The target is thioredoxin from Diphyllobothriidae.

Target sequence: MVVLKIASSEEFKEKIATGPSIVDFYATWCGPCKMLAPKLEKLAEDTKNVVFLKVDVDECEDLAQTYEVTAMPTIIGFKDGTYVNRVVGANEDQIKELLKKLTE

Starting binder: GEEEFEEEIQSILERVKRRLSPRVYRFFLRFFRQALAHGGDEEFLRRTERYFLRYLKRRGVPEEAPRFVRRVLDELIELLRNQ

In silico complex, binder last:
């Protein structure tokens, strides 16, 4: 699978509604976000049954407000549309732990 | 030196904790940790500062909070530049 870019709040709600998903809230000017992106793409290729999404906080300010995203990257996990947990910062080990929790 | 840097950082944190609501202080801490991790990249810090001030404004916090936060963030960025 690949990391799907979300363009609107409506699309976001649809994509997280069923099953586990993980969302990368990022900014185009964020160096740590750029370094994390290829690692998330690899995780998406290697992980079955989890929807991987990304949201540009400058394009989707309403989503950034809703989920209180004040630092980038912020990685948030969902299960059947329900918030599970988040990782603030480009911490690959913590992101893998979040993925493990989402697939339990 | 490093001791003076740490003292100035603690001063910033104490002022922020006294002036901001617990919720806004939590938001500030997320930014603050990011700033410490990436202090050598001033352009990134200025864009992050601009994003955070806009975030607070959209959140609807009282105007004195964003003004105070701006002053403290400018102080922090300047302090990090000298490291």
């Amino acid at each position: 699978m690949v990391v799907l870019k979300i363009a609107s709040s409506e699309e976001f709600k649809e994509k997280i509604a069923t099953g586990p998903s993980i969302v990368d809230f990022y900014a185009t000017w964020c160096g740590p976000c750029k370094m994390l992106a290829p690692k998330l793409e690899k995780l998406a290729e290697d992980t079955k049954n989890v929807v991987f999404l990304k949201v540009d906080v400058d394009e989707c300010e309403d989503l950034a407000q809703t989920y209180e995203v004040t630092a980038m990257p912020t990685i948030i996990g969902f299960k059947d549309g329900t918030y599970v947990n988040r990782v603030v910062g480009a911490n690959e080990d913590q992101i893998k732990e979040l993925l493990k929790k989402l697939t339990e | 030196g490093e001791e003076e840097f740490e003292e100035e950082i603690q001063s910033i944190l104490e002022r922020v904790k006294r002036r901001l609501s617990p919720r806004v202080y939590r938001f500030f801490l997320r930014f603050f940790r990011q700033a410490l991790a990436h202090g050598g990249d001033e352009e990134f810090l200025r864009r992050t500062e601009r994003y955070f001030l806009r975030y607070l404004k959209r959140r609807g916090v009282p105007e004195e909070a964003p003004r105070f936060v701006r002053r403290v963030l400018d102080e922090l960025i300047e302090l990090l530049r000298n490291q």

Every structure and effect we discuss comes from comparing computed models, not from measurement.

## Positions 30 and 34

We begin with Arg30→Met and Gln34→Trp in the binder, which together produce far looser predicted binding than the starting design. In the second helix, Arg30 hydrogen-bonds to the backbone of target Glu68, while Gln34 rests against target Ala71 and bonds to the Met72 backbone. The mutant cannot be placed reliably on the target. Lost polar contacts or added bulk could be responsible, and we cannot separate the two replacements.

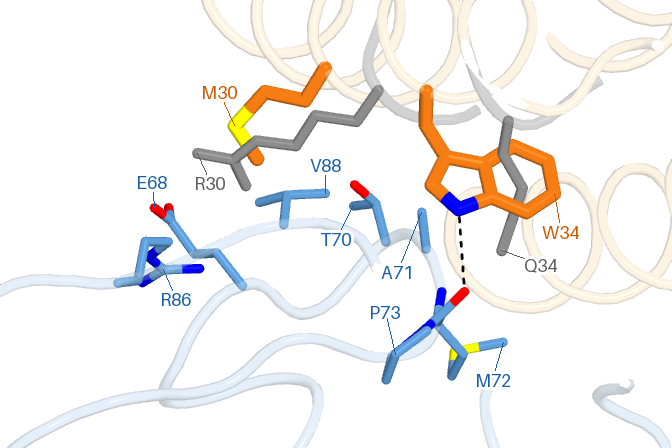
Arg30→Met and Gln34→Trp near target Glu68, Ala71, Met72 and Arg86, with old side chains gray, new ones orange and target residues blue. These views use one predicted model apiece and draw its polar contacts as dashes; the text follows the consensus of the predictions, so the two can differ.

## Position 34 alone

Within the binder, Gln34→Tyr sharply decreases predicted affinity. Again, no dependable pose emerges. A rigid aromatic ring probably fits poorly where the slender glutamine reaches the target's backbone, so the starting design remains the current lead.

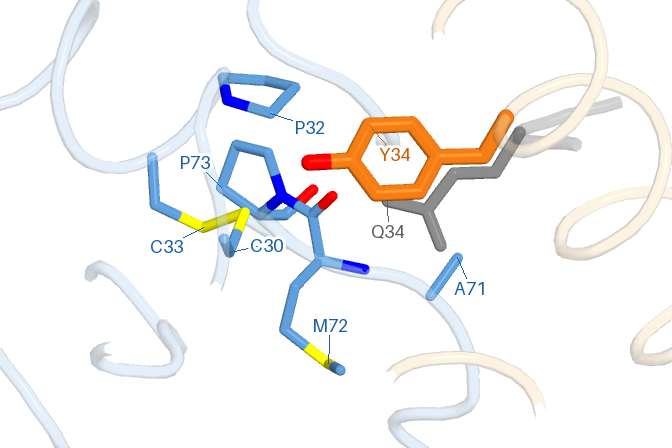
Gln34→Tyr, overlaid on the earlier pose, near target Pro32, Ala71 and Met72.

## Position 44

As a result of Phe44→Tyr in the binder's third helix, predicted affinity is gained. Phenylalanine lies against target Trp29, Cys30 and Pro32, at thioredoxin's redox-active site. Tyrosine keeps the last two contacts, and its hydroxyl offers a plausible advantage: a hydrogen bond to the target's Met72 backbone. Meanwhile, binder Gln34 gives up its own bond to Met72, and binder Phe27 gains a backbone hydrogen bond with target Thr70. This mutant becomes the current lead.

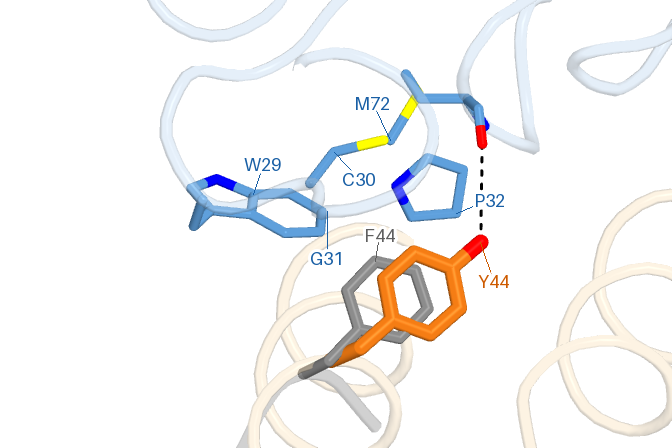
Phe44→Tyr beside target Trp29, Cys30, Pro32 and Met72.

## Positions 55 and 58

Put simply, Tyr55→Asp with Arg58→Gln makes the modelled binder stick far less tightly. In the current lead, these third-helix residues do a lot: Tyr55 covers target Gln65, Glu68 and Thr70, and Arg58 forms a salt bridge with target Glu61. The mutant sits differently, with Asp55 bonding to target Thr28 and Gln58 finding no lasting partner. Losing a ring and a positive charge while adding an acid seems ill suited to this acidic patch, though we cannot divide the blame.

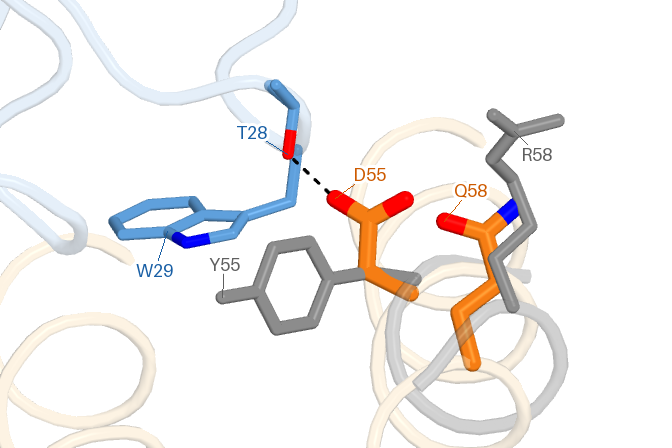
Tyr55→Asp and Arg58→Gln near target Thr28 and Trp29, with the old binder overlaid on the new pose.

## Position 55 alone

Predicted binding strength for the Tyr55→Phe mutant is higher than for the current lead. The binder's ring keeps its contacts with target Gln65, Glu68 and Thr70 and now also touches Val69, while the backbone hydrogen bond with Gln65 survives. The hydroxyl appears dispensable, and removing it may let the ring settle more snugly. We carry Phe55 forward.

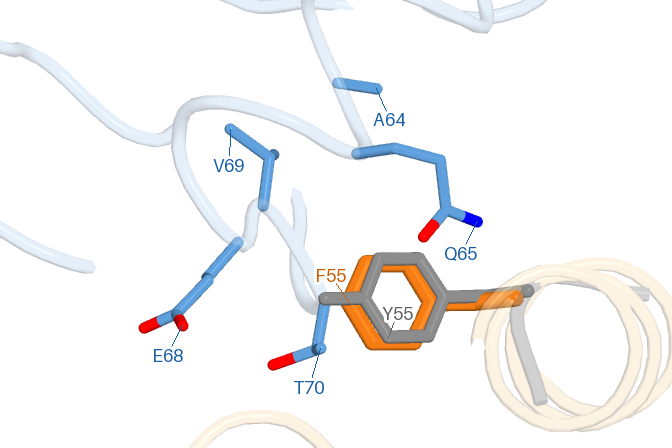
Tyr55→Phe against target Gln65, Glu68, Val69 and Thr70.

## Position 58 alone

For binder Arg58→Phe, the prediction is a large loss of affinity. Arginine lies along target Glu61 and Gln65 and pairs its charge with Glu61. Phenylalanine keeps only the Gln65 contact. Both mutants that remove this arginine fare badly, suggesting that the site calls for a positive charge.

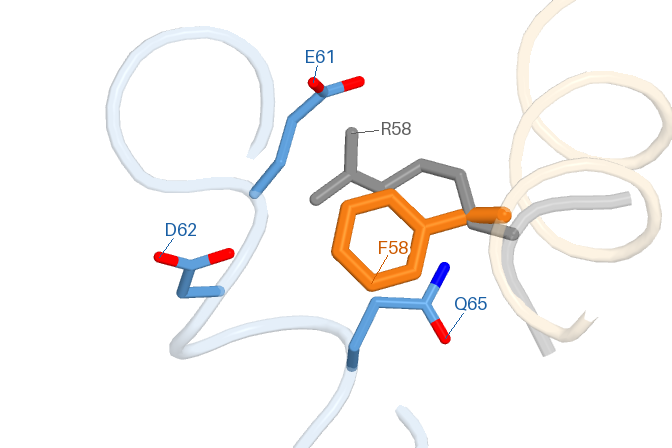
Arg58→Phe near target Glu61, Asp62 and Gln65.

## Position 54

Arg54→Lys in the binder, compared with the current lead, produces roughly equivalent predicted binding. Either side chain reaches from the third helix to form a salt bridge with target Glu61, so charge seems to matter more than the group carrying it. Arg54 stays.

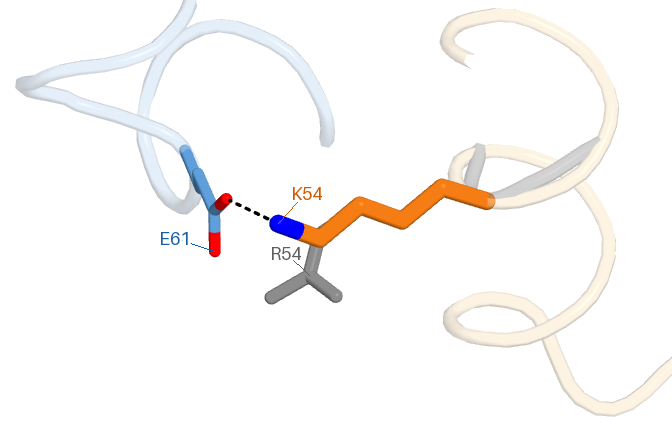
Arg54→Lys beside target Glu61.

## Position 51

Within the binder, Tyr51→Asn greatly decreases predicted affinity. This third-helix tyrosine nestles among target Trp29, Val57, Thr70 and Met72 and hydrogen-bonds to the Val69 backbone. With asparagine, the model finds no convincing placement. A short, polar side chain presumably can neither fill this largely hydrophobic site nor reach that backbone.

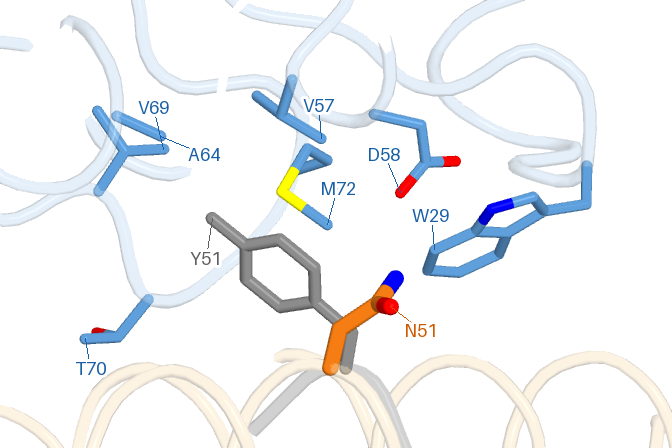
Tyr51→Asn, overlaid on the earlier pose, among target Trp29, Val57, Val69, Thr70 and Met72.

## Position 52

With Phe52→Leu, next door in the binder, predicted affinity is neither appreciably gained nor lost. Leucine touches target Thr70 just as phenylalanine does, and binder Arg59 picks up a contact with target Glu68. A hydrophobic side chain seems sufficient, aromatic or not. The current lead keeps Phe52.

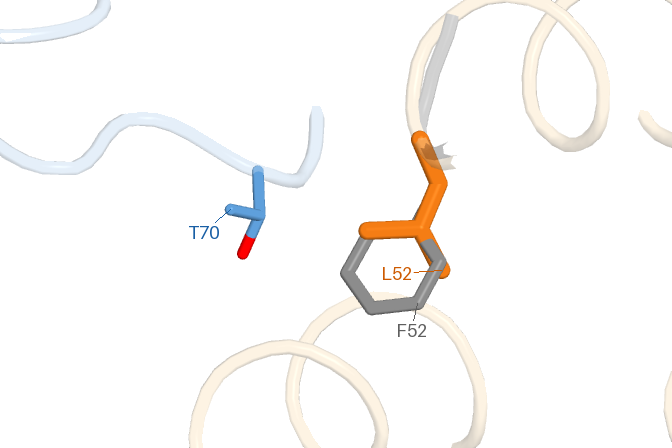
Phe52→Leu beside target Thr70.

## Positions 39 and 59

Together, Gly39→Ala and Arg59→Gln make the binder stick more tightly in the prediction. Position 39, in a loop, has no persistent target contact either way. At position 59, in the third helix, glutamine keeps arginine's hydrogen bonds to target Gln65, including its backbone, but loses the packing there and the salt bridge to target Glu68. Binder Arg23 also loses its bridge to Glu68, and binder Phe27 and Phe55 lose backbone hydrogen bonds.

These contacts do not explain the gain. Alanine might stiffen the loop, but neither replacement is tested alone here. Both enter the current lead.

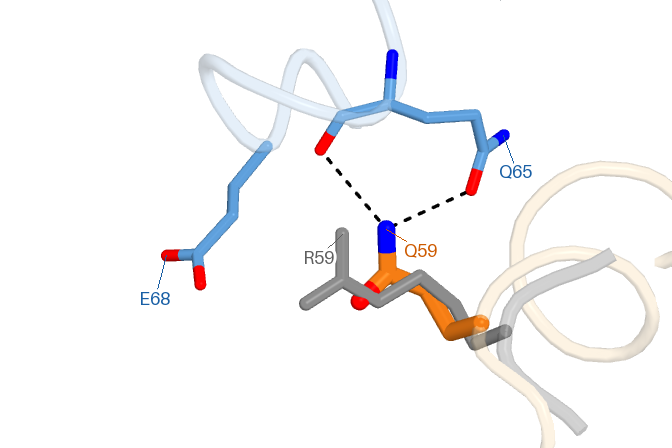
Arg59→Gln near target Gln65 and Glu68.

## Position 31

Binding strength for the Phe31→Val mutant is computed to be higher than for the current lead. Phenylalanine, in the binder's second helix, only grazes target Thr70 and Ala71, whereas valine sits against Thr70. Binder Arg23 regains its salt bridge to target Glu68, and binder Arg30 now touches target Val88. The smaller side chain may let the helix seat better. We keep Val31.

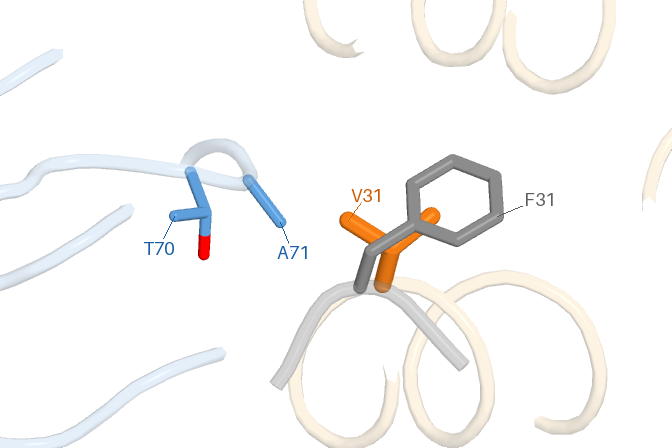
Phe31→Val near target Thr70 and Ala71.

## Position 11

For Ser11→Ala, we see approximate parity in predicted affinity. The position lies in the binder's first helix, where neither residue makes sustained contact with the target, which probably explains the indifference. Ser11 stays.

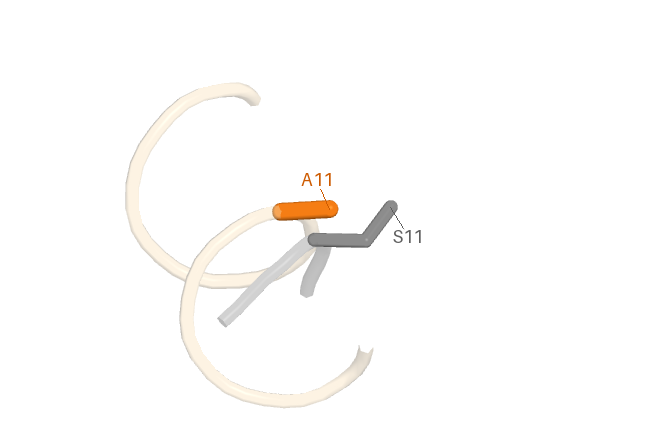
Ser11→Ala, with no target residue close enough to draw.

## Back to position 31

Val31→Glu in the binder produces far looser predicted binding than the current lead. Valine offers target Thr70 a compact, nonpolar surface, while the glutamate mutant has no reliable pose. Burying a charge here is probably costly. Of our three side chains at this position, the small hydrophobic one fares best.

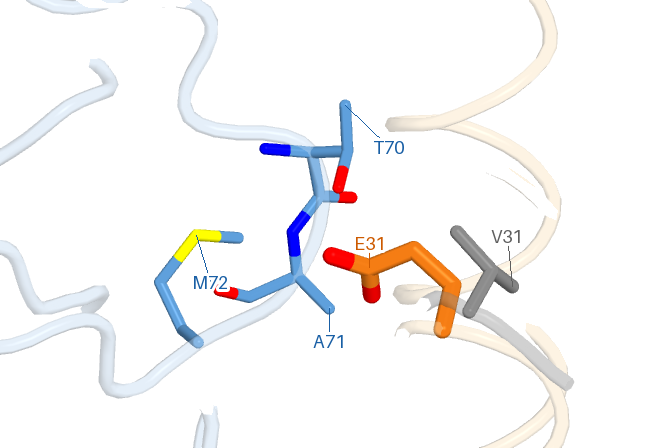
Val31→Glu, overlaid on the earlier pose, near target Thr70, Ala71 and Met72.

## Back to position 34

The binder's Gln34→Lys replacement steeply decreases predicted affinity. In the current lead, glutamine touches target Ala71 and Val88 and hydrogen-bonds to the Val88 backbone. With lysine, the model cannot settle on a pose. Flexibility alone seems insufficient, perhaps because a longer, charged side chain is hard to accommodate among these nonpolar neighbors.

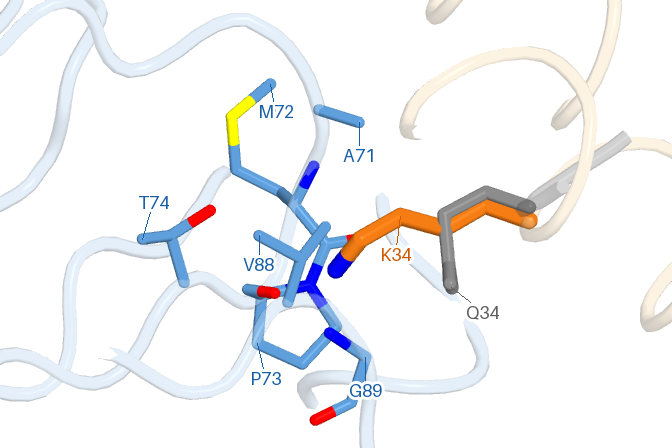
Gln34→Lys, overlaid on the earlier pose, near target Ala71, Met72 and Val88.

## Another side chain at position 34

As a result of binder Gln34→Thr, predicted affinity is lost, though less drastically than with lysine. Threonine still touches target Ala71 but loses both the packing and the hydrogen bond at Val88. It seems small enough to fit but too short to do glutamine's job, so Gln34 stays.

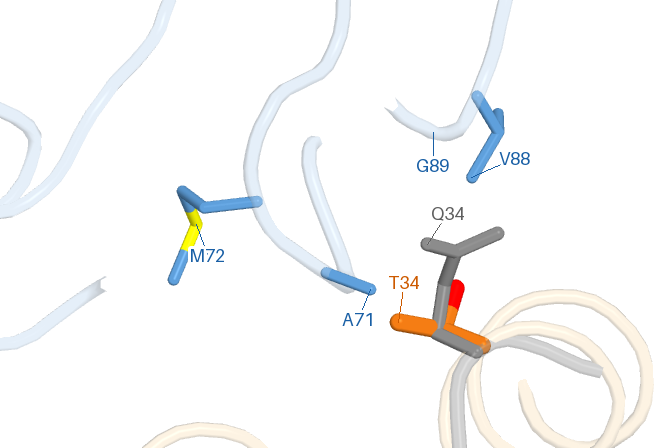
Gln34→Thr near target Ala71 and Val88.

## Position 59 alone

Put simply, Gln59→Arg leaves the modelled binder sticking about as tightly as before. Arginine keeps the hydrogen bonds to target Gln65 and restores the salt bridge to target Glu68. Binder Phe55 regains its backbone bond with Gln65, while binder Arg58 stops packing there. An extra salt bridge, then, need not help. This hints that Ala39 contributes to the earlier paired gain, although position 31 has changed since. Gln59 stays.

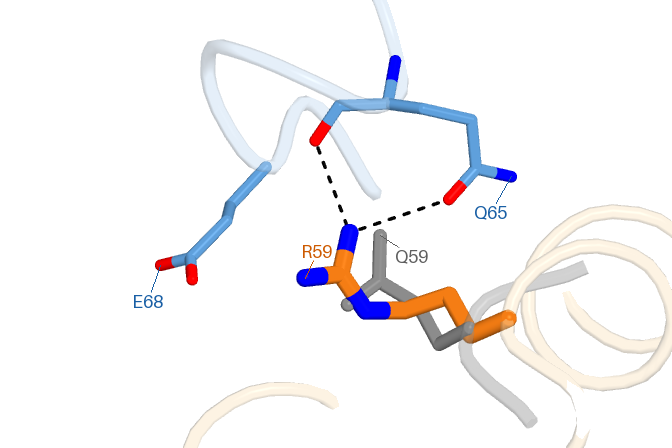
Gln59→Arg near target Gln65 and Glu68.

## What this target wants

Our best design combines Phe31→Val, Gly39→Ala, Phe44→Tyr, Tyr55→Phe and Arg59→Gln. It has a confidently modelled interface and is predicted to bind far better than the starting design.

Final binder: GEEEFEEEIQSILERVKRRLSPRVYRFFLRVFRQALAHAGDEEYLRRTERYFLRFLKRQGVPEEAPRFVRRVLDELIELLRNQ

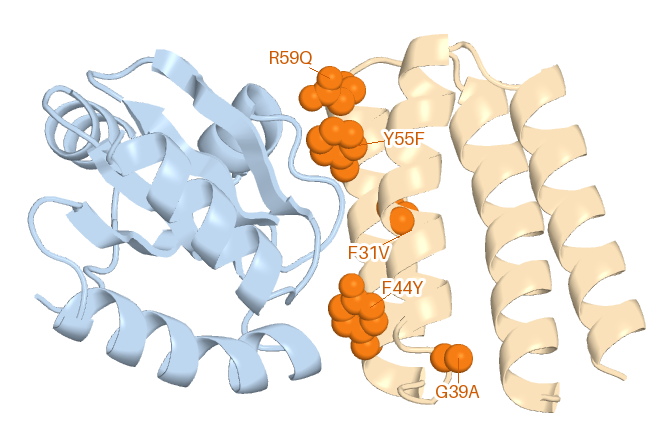
The final complex, with the target pale blue, the binder pale orange and the side chains that differ from the start as orange spheres.

The predictions favor aromatic anchors on the binder's third helix. Tyr44 and Tyr51 each combine packing with a hydrogen bond to the target's backbone, while phenylalanine suits position 55, over target Gln65 and Glu68 to Thr70. Nearby, target Glu61 and Asp62 invite positive charge: arginine at binder position 58, and arginine or lysine at 54.

On the second helix, the models prefer a small hydrophobic residue at 31, against target Thr70, and a neutral glutamine at 34, reaching the backbone of target Val88. There is more freedom at binder position 52, which accepts phenylalanine or leucine, and at 59, which accepts glutamine or arginine.

The predictions argue against a charge at 31, an aromatic, charged or shortened side chain at 34, a small polar residue at 51, and removing the positive charge at 58.